Mutations in a minibinder against a Bacteroidales glycosyltransferase

The target is a glycosyltransferase from Bacteroidales.

Target sequence: MPAFLPPTQAEYIGLSEDILFFRKQHSFLLSANAYKLRYENGIDIYGFDLLIQLVKSLKEKGINVGLVFCLPMIGDMEYYQKCLSSIKEMNIDDNILVVQREIPNGFEIWKLSDLFIRPTYTDIEGISVKEALFCGTPAVASDVCKRPSEAVLFKNRSYEDLEEKVLGFYNGSNYSSEGGISIDNRVPEQLLEIYEKCK

Starting binder sequence: GGERLRRMIEGQPKVTDPEDRLVALILLDEHLTAVRDRDFSLAETTIDETKLIFFGQGVPSDEAFEYYAIAQQMIAEAKAQ

The predicted pose of the binder on its target:
């Protein structure tokens, strides 16, 4: 059974068509957030750099990956422009959607995604980690602070550990090799009817 | 400073869910601790996380800005010491 469950129509209130279209375009959708970008002493505080590297790597492995990155304020503009240039140079601009606006119910984005990632360099808990888990969305978070027990932890600033944890989730969620039936990876028709009602 | 910020959270009509109010108060305690310990990167992070809560609860911008300004001033004053 696919891990993806459609949200109710009420749960789509506040999500714009660009986000919903982006979900449809990518079979493996990541979400993450920061209030604003902070680049301090050579370190990306919210780990957008790790996320960019991750999307590139997953795409190179043939995964139809997308990332919705919620960023209501830009913060460090010079660093932001550097990130956008890197995304373009890596040819992953179609795989990353930066939501640069206020979204009152940000948890709806976590709920829409397959995996929430909190790769912060310094943090106290990450309220969004708890929001994602409450909505039933798995979370991968850095080990910099106490996290909810359901969160899968990766070693702070270790790209290799982050990728290992994300691939572990991806491979586990895509396991359907009983009898080699390719249609087992498709959304059941009853779930598609729910999607049509949410439109 | 910190007592005023606490009263602003406790008196905020848009932060009505007791759990969300508790999380906002935890962030304030972490802010005060981070400033005291001169961990200004963490102090800034607590403000960023509080902004996400206030956005999610619909706190009016002018009321939220007053909170952030006080919290930022505490960082600035500690840096000047």
């Amino acid at each position: 059974m696919p891990a993806f469950l459609p949200p109710t129509q009420a749960e789509y209130i506040g999500l714009s068509e660009d986000i919903l279209f982006f979900r449809k375009q990518h079979s493996f959708l990541l979400s993450a957030n920061a209030y604003k970008l902070r680049y301090e002493n050579g370190i990306d505080i919210y780990g957008f750099d790790l996320l960019i590297q991750l999307v590139k790597s997953l795409k190179e492995k043939g995964i139809n990956v997308g990332l919705v990155f919620c960023l209501p304020m830009i913060g460090d503009m010079e660093y932001y422009q550097k990130c956008l240039s890197s995304i373009k140079e890596m040819n992953i601009d179609d795989n990353i959607l930066v939501v640069q606006r206020e979204i009152p119910n940000g948890f709806e984005i976590w709920k829409l995604s397959d995996l929430f990632i909190r790769p912060t360099y310094t943090d106290i808990e990450g309220i969004s980690v708890k929001e994602a888990l409450f909505c039933g969305t798995p979370a991968v978070a850095s080990d910099v602070c106490k996290r909810p027990s359901e969160a899968v932890l990766f070693k702070n600033r270790s790209y290799e550990d982050l990728e290992e944890k994300v691939l572990g989730f991806y491979n586990g969620s895509n396991y359907s090799s009983e009898g080699g039936i390719s249609i087992d990876n498709r959304v059941p028709e009853q779930l598609l009817e729910i999607y049509e009602k949410c439109k | 400073g910190g007592e005023r910020l606490r009263r602003m959270i406790e008196g905020q009509p848009k932060v009505t869910d007791p759990e969300d109010r508790l999380v906002a108060l935890i962030l304030l305690d972490e802010h005060l601790t981070a400033v005291r310990d001169r961990d200004f990167s963490l102090a800034e992070t607590t403000i960023d996380e509080t902004k996400l809560i206030f956005f999610g609860q619909g706190v009016p911008s002018d009321e939220a800005f007053e909170y952030y300004a006080i919290a930022q001033q505490m960082i600035a004053e500690a840096k000047a010491q």

All structures and binding outcomes described here are computed predictions, not measurements.

What does Asp48Glu, in helix 3, do to the starting binder, which serves as the first template?

Predicted affinity is far lower, and the template is kept. Asp48 lies against the target's Tyr35, Lys36 and Tyr46, with a salt bridge to Arg38 and a hydrogen bond to Tyr46. With glutamate, the binder cannot be placed reliably. The charge is the same, so the extra methylene probably pushes the carboxylate out of a closely fitted site.

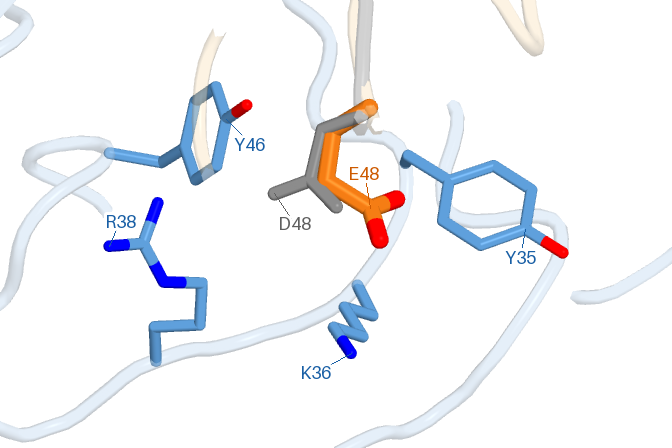
Asp48Glu laid onto the template's pose, with the old side chain gray, the new one orange and target residues Tyr35, Lys36, Arg38 and Tyr46 blue. The close-ups each come from a single predicted structure, whose polar contacts are dashed; the description keeps to bonds found in a majority of the models.

How does a design with both Ser41Asn and Leu42Phe, in helix 3, fare?

It comes out far behind in the prediction. In the template, Ser41 hydrogen bonds to the target's Arg38 and Glu40, while Leu42 rests on its Asp123 and Ile124. No dependable complex emerges after the change. Either larger side chain might crowd these target loops, but their effects cannot be separated.

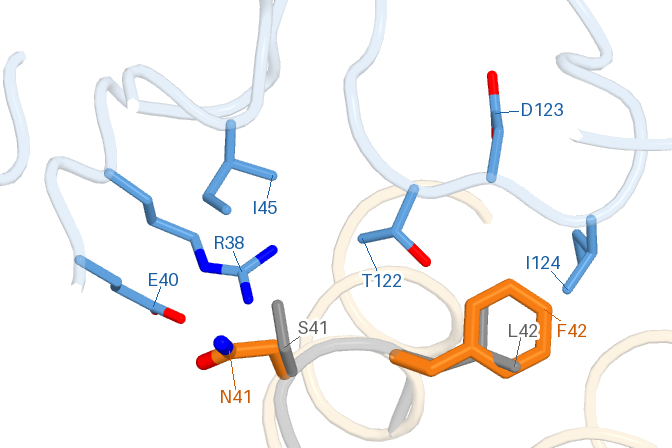
Ser41Asn and Leu42Phe laid onto the template's pose, near target residues Arg38, Glu40, Asp123 and Ile124.

What follows from Tyr68Glu, in helix 4?

The result is a large predicted gain, and this design becomes the template. Tyr68 has no consistent contact with the target, whereas Glu68 forms a salt bridge to its Lys36. The binder also shifts: its Lys51 escapes the like charge of Lys36 and hydrogen bonds to the target's Tyr35. Better charge matching around Lys36 seems to outweigh the costs, as binder Glu49 loses a hydrogen bond to target Tyr46 and binder Glu44 approaches target Glu40.

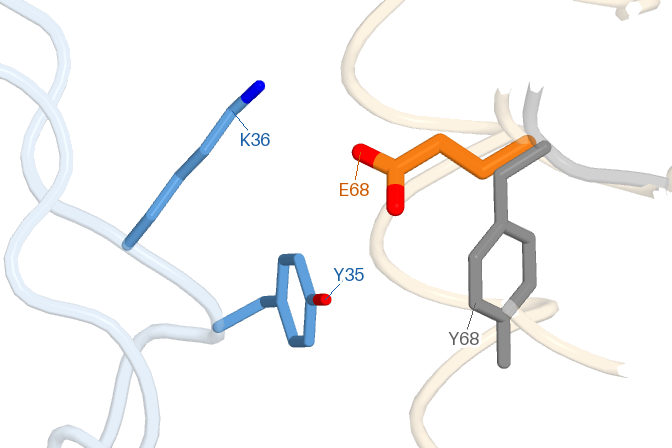
Tyr68Glu near target residues Tyr35 and Lys36, with the old binder laid onto the new pose.

How does Thr45Phe, in helix 3, compare with the template?

By the model, it is less likely to bind. Thr45 hydrogen bonds to the target's Arg38. Phenylalanine gives up that bond to lie against the target's Ile45, Tyr46, Thr122 and Asp123. The binder moves, and its Glu44 loses hold of target Lys36 and Arg38. The ring's packing, even with some contacts gained elsewhere, apparently does not repay these losses.

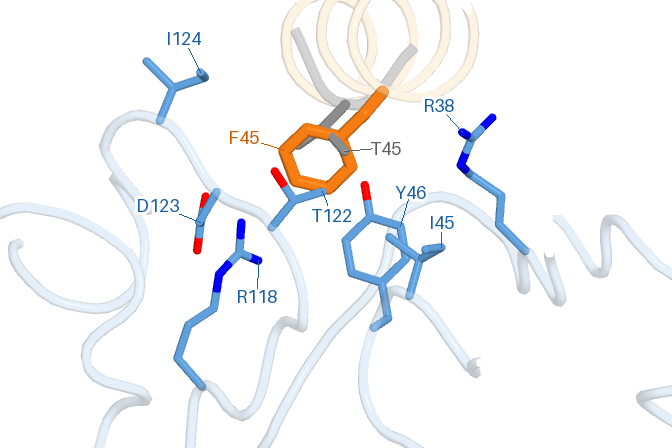
Thr45Phe among target residues Arg38, Ile45, Tyr46, Thr122 and Asp123.

What about Thr45Glu at the same position?

This brings a large predicted loss, so threonine stays. An acid might seem a natural partner for the target's Arg38, to which Thr45 hydrogen bonds, yet the model finds no convincing placement. Together with the phenylalanine result, this suggests that the site favors a short polar side chain. The target's nearby Asp123 may also repel glutamate.

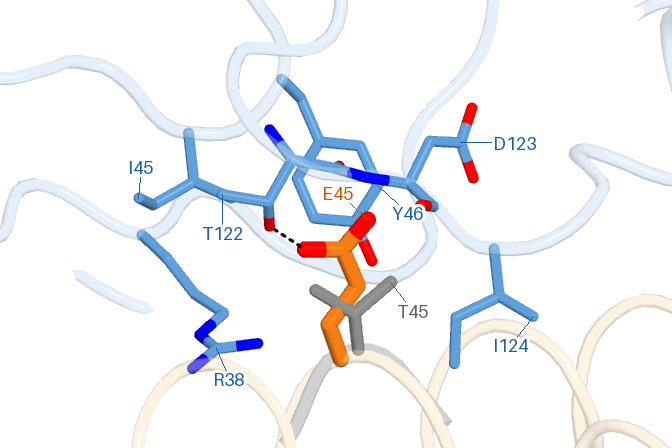
Thr45Glu with target residues Arg38, Tyr46, Thr122 and Asp123.

What is the effect of Thr46Ala, one step along helix 3?

Predicted affinity is higher, and the mutation joins the template. Thr46 sits against the target's Ile124, while alanine only grazes it, so the contacts alone do not explain the gain. Alanine favors helices more than threonine does and puts no hydroxyl beside the nonpolar isoleucine, either of which might help.

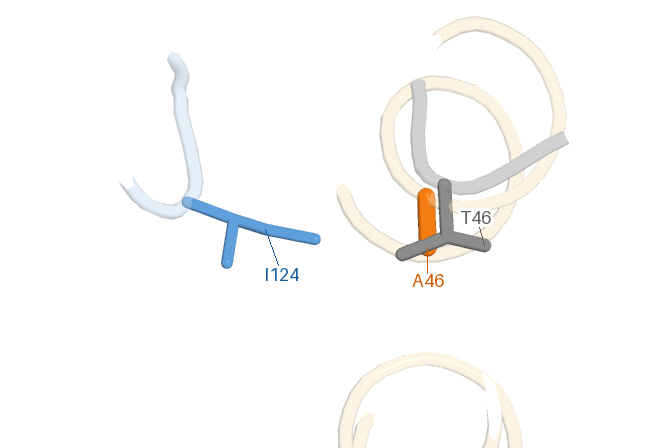
Thr46Ala beside target residue Ile124.

Does Gly56Gln, in helix 3, change the prediction?

It comes out about level, and the template keeps glycine. Gly56 hardly reaches the target's Pro104. Glutamine makes fuller contact with it, but binder Val23 loses its contact with target Ile127, and the two changes may cancel.

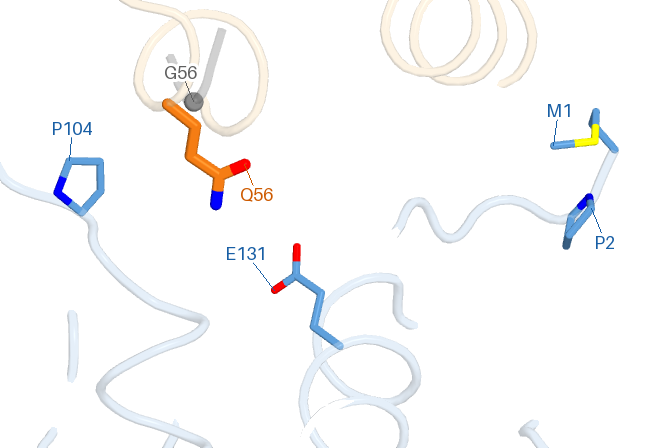
Gly56Gln with target residues Pro104 and Glu131.

Where does Ser41Ile, in helix 3, leave the design?

Predicted affinity is about the same, and serine is retained. Isoleucine preserves the backbone hydrogen bond to the target's Arg38 and trades serine's bond to Glu40 for nonpolar contact with target Ile45. The hydroxyl therefore looks dispensable. This casts some suspicion on Leu42Phe in the earlier pair, although asparagine may behave differently from isoleucine.

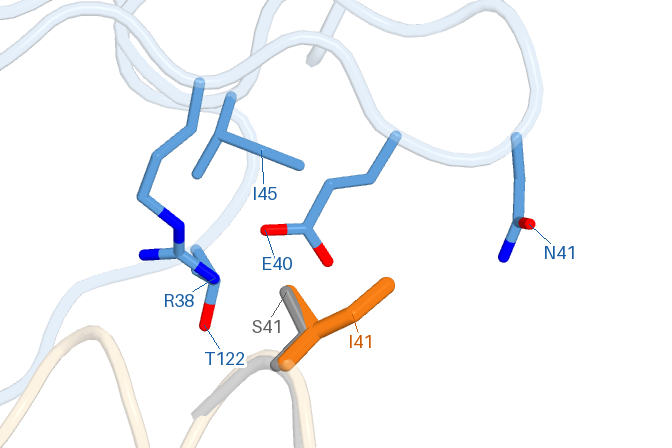
Ser41Ile near target residues Arg38, Glu40 and Ile45.

What happens when Asp48Ser in helix 3 is combined with Glu68Arg in helix 4?

The design is far less likely to bind, by the model. In the template, Asp48 forms salt bridges with the target's Lys36 and Arg38, and Glu68 also pairs with Lys36. The double mutant has no well-defined bound position. Removing both acids and adding a positive charge plausibly spoils the match to this basic loop, though the share of each mutation is unknown.

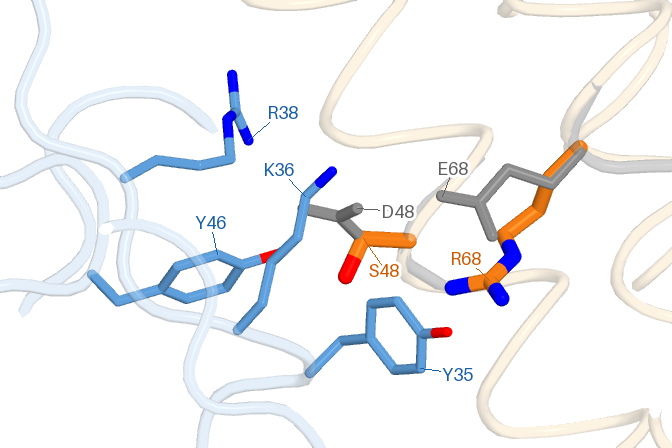
Asp48Ser and Glu68Arg laid onto the template's pose, near target residues Tyr35, Lys36, Arg38 and Tyr46.

How does the design respond to Glu19Gln, in helix 2?

The prediction is essentially unchanged, and the mutation is set aside. Glu19 pairs with the target's Lys130 in the starting complex, but in this template it only brushes target Phe4. Glutamine makes no lasting contact, so there seems to be little to lose.

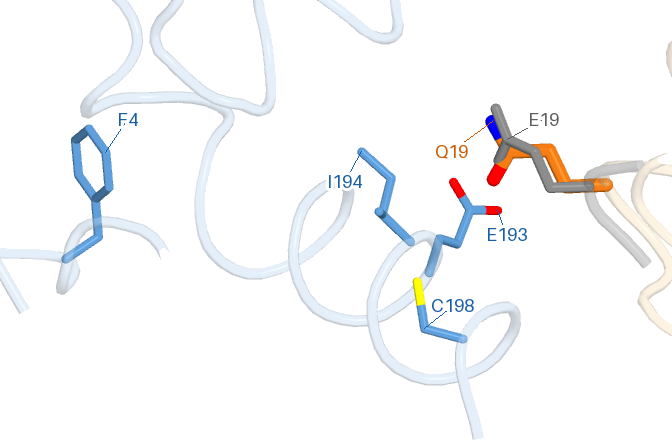
Glu19Gln with target residues Phe4, Glu193, Ile194 and Cys198.

What does Phe55Arg, in helix 3, do?

There is no clear predicted gain or loss, and phenylalanine stays. Its ring lies against the target's Pro72 and Glu102, whereas arginine contacts Tyr35 and forms a salt bridge with Glu102. The new charge pair seems to be worth about as much as the ring packing it replaces.

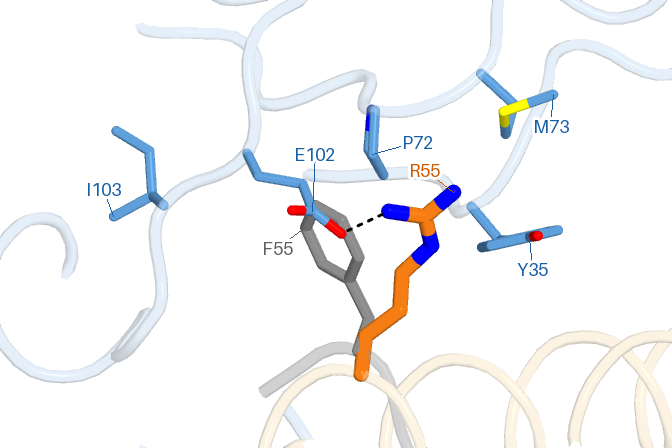
Phe55Arg among target residues Tyr35, Pro72, Met73 and Glu102.

How do Asp20Tyr and Val23Ala, both in helix 2, perform together?

They come out ahead in the prediction, and both enter the template. Asp20 only skims the target's Ala3 and Leu5, but tyrosine settles against Phe4, Ile127 and Glu131 and hydrogen bonds to Glu131. Its ring suits the nonpolar residues, and its hydroxyl suits the acid. Ala23 gives up most of valine's contact with target Ile127. The tyrosine's contacts offer a plausible explanation, but alanine may make room for them, so the credit belongs to the pair.

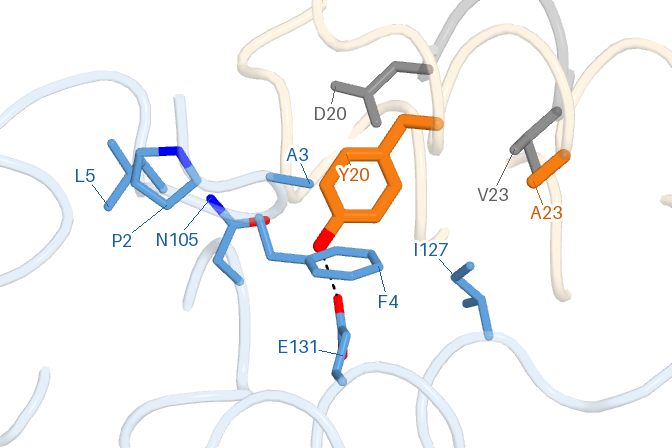
Asp20Tyr and Val23Ala with target residues Ala3, Phe4, Leu5, Ile127 and Glu131.

What comes of Asp48Phe, in helix 3?

The predicted loss is large, and aspartate is kept. Phenylalanine touches the target's Tyr35 and Pro72 but cannot reproduce the salt bridges to Lys36 and Arg38 or the hydrogen bond to Tyr46. The binder shifts, also breaking the bond from its Tyr20 to target Glu131. Taken with Asp48Glu, this suggests that both the charge and the short reach of aspartate matter.

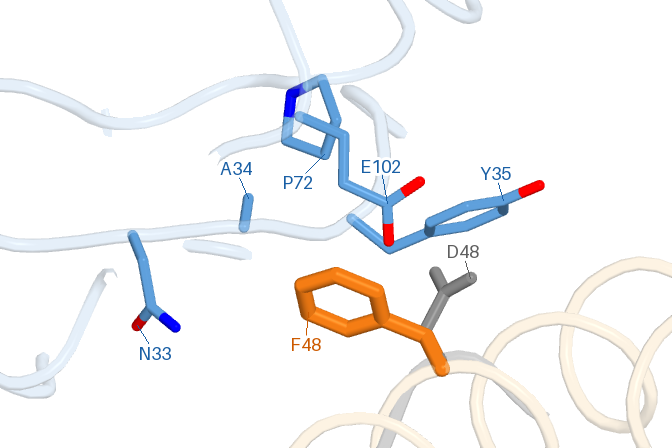
Asp48Phe near target residues Ala34, Tyr35 and Pro72, with the old binder laid onto the new pose.

How does the neighboring mutation Glu49Tyr turn out?

Predicted affinity is much lower, so the template stands. Glu49 forms a salt bridge with Arg118, on a target strand, and hydrogen bonds to target Tyr46, although it sits near the like charge of Asp123. With tyrosine, the model settles on no trustworthy arrangement. The lost salt bridge and added bulk probably outweigh any relief from repulsion.

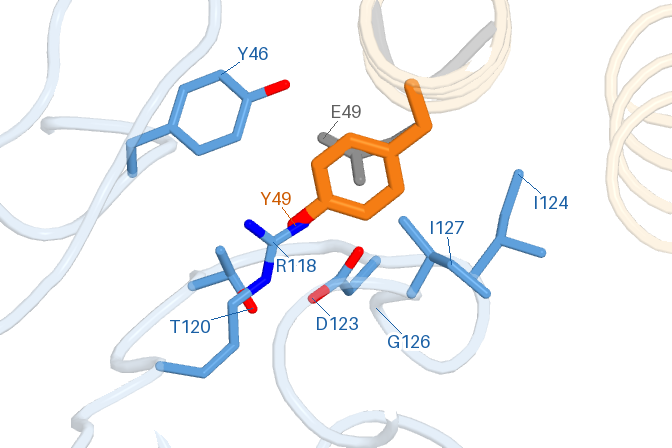
Glu49Tyr laid onto the template's pose, near target residues Tyr46, Arg118 and Asp123.

Does Glu44Gln, in helix 3, make a difference?

The design is about as likely to bind, by the model, and Glu44 remains. Glutamine still leans on the target's Arg38 but loses the salt bridge to Lys36, as does binder Asp48. New contacts from binder Thr45 to target Thr122 and from binder Leu52 to target Ala34 may compensate, or these particular salt bridges may add little.

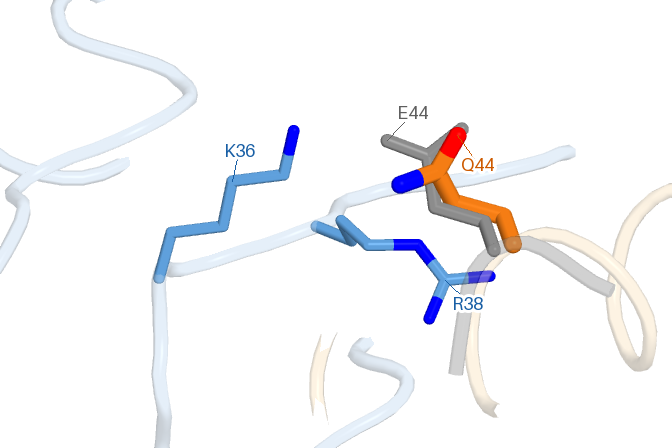
Glu44Gln beside target residues Lys36 and Arg38.

What is the outcome of Ala23Leu, in helix 2?

It roughly ties with the template in the prediction and is not carried forward. Alanine scarcely meets the target's Ile127, while leucine reaches both Ile127 and Phe4. Binder Tyr20, however, loses its own contact with Ile127, suggesting that the two side chains compete for the same surface.

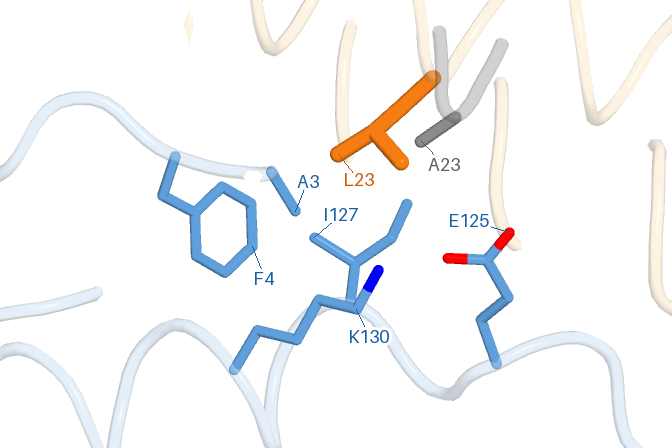
Ala23Leu with target residues Phe4, Glu125, Ile127 and Lys130.

How does Lys51Met, in helix 3, affect the design?

It gives a predicted gain and becomes the template. Lysine both lies along the target's Tyr35 and hydrogen bonds to it, while methionine keeps only the packing. Binder Thr45 gains contact with target Thr122 and Asp123, and binder Leu52 with target Ala34, though binder Glu49 loses its bond to target Tyr46. An uncharged, flexible chain may cover the aromatic ring without the cost of drawing a charge out of water.

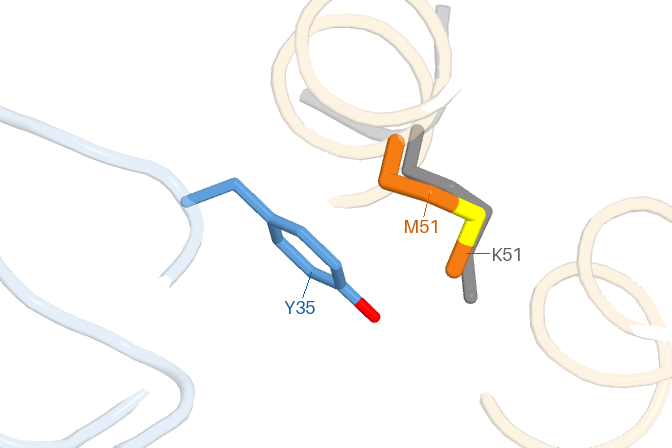
Lys51Met beside target residue Tyr35.

What results from Ile70Val, in helix 4?

Predicted affinity hardly moves, and isoleucine is kept. Neither side chain makes persistent contact with the target, which is probably why trimming a methyl group matters so little.

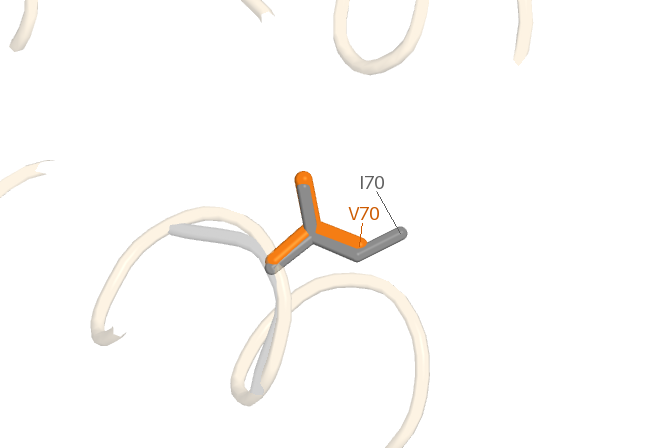
Ile70Val, with no target residue close enough to be drawn.

The best design overall is the one made by Lys51Met, which also carries Asp20Tyr, Val23Ala, Thr46Ala and Tyr68Glu. Its predicted affinity is far higher than that of the starting binder, and its interface is modelled with confidence.

Its sequence: GGERLRRMIEGQPKVTDPEYRLAALILLDEHLTAVRDRDFSLAETAIDETMLIFFGQGVPSDEAFEYEAIAQQMIAEAKAQ

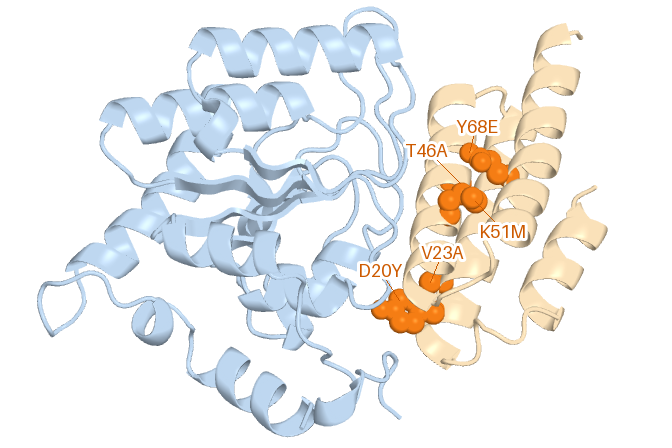
The whole final complex, with the target pale blue, the binder pale orange and the side chains that differ from the start as orange spheres.

Against this target, the predictions favor a binder whose helix 3 presents closely fitted polar groups: aspartate at 48 for the target's Lys36, Arg38 and Tyr46, glutamate at 49 for its Arg118, and a small hydrogen-bonding residue such as threonine at 45. They also favor glutamate at 68 in helix 4, which first pairs with target Lys36 and in the best design hydrogen bonds to Tyr35.

Around that center, they favor mostly nonpolar cover. Binder Met51, Leu52 and Phe55 gather on target Tyr35, and binder Leu27 and Leu42 meet target Ile124, with alanine preferred to threonine at 46. Binder Tyr20, paired with Ala23, spans the target's Phe4, Ile127 and Glu131. Binder positions 19, 23, 41, 44, 55, 56 and 70 each tolerate the single mutation tried, without predicted benefit.

The predictions argue against lengthening the acid at 48 or replacing it with a ring, placing a bulky or acidic residue at 45, and putting tyrosine at 49. They also disfavor enlarging 41 and 42 together, and removing the acids at 48 and 68 while bringing a positive charge toward the target's basic loop.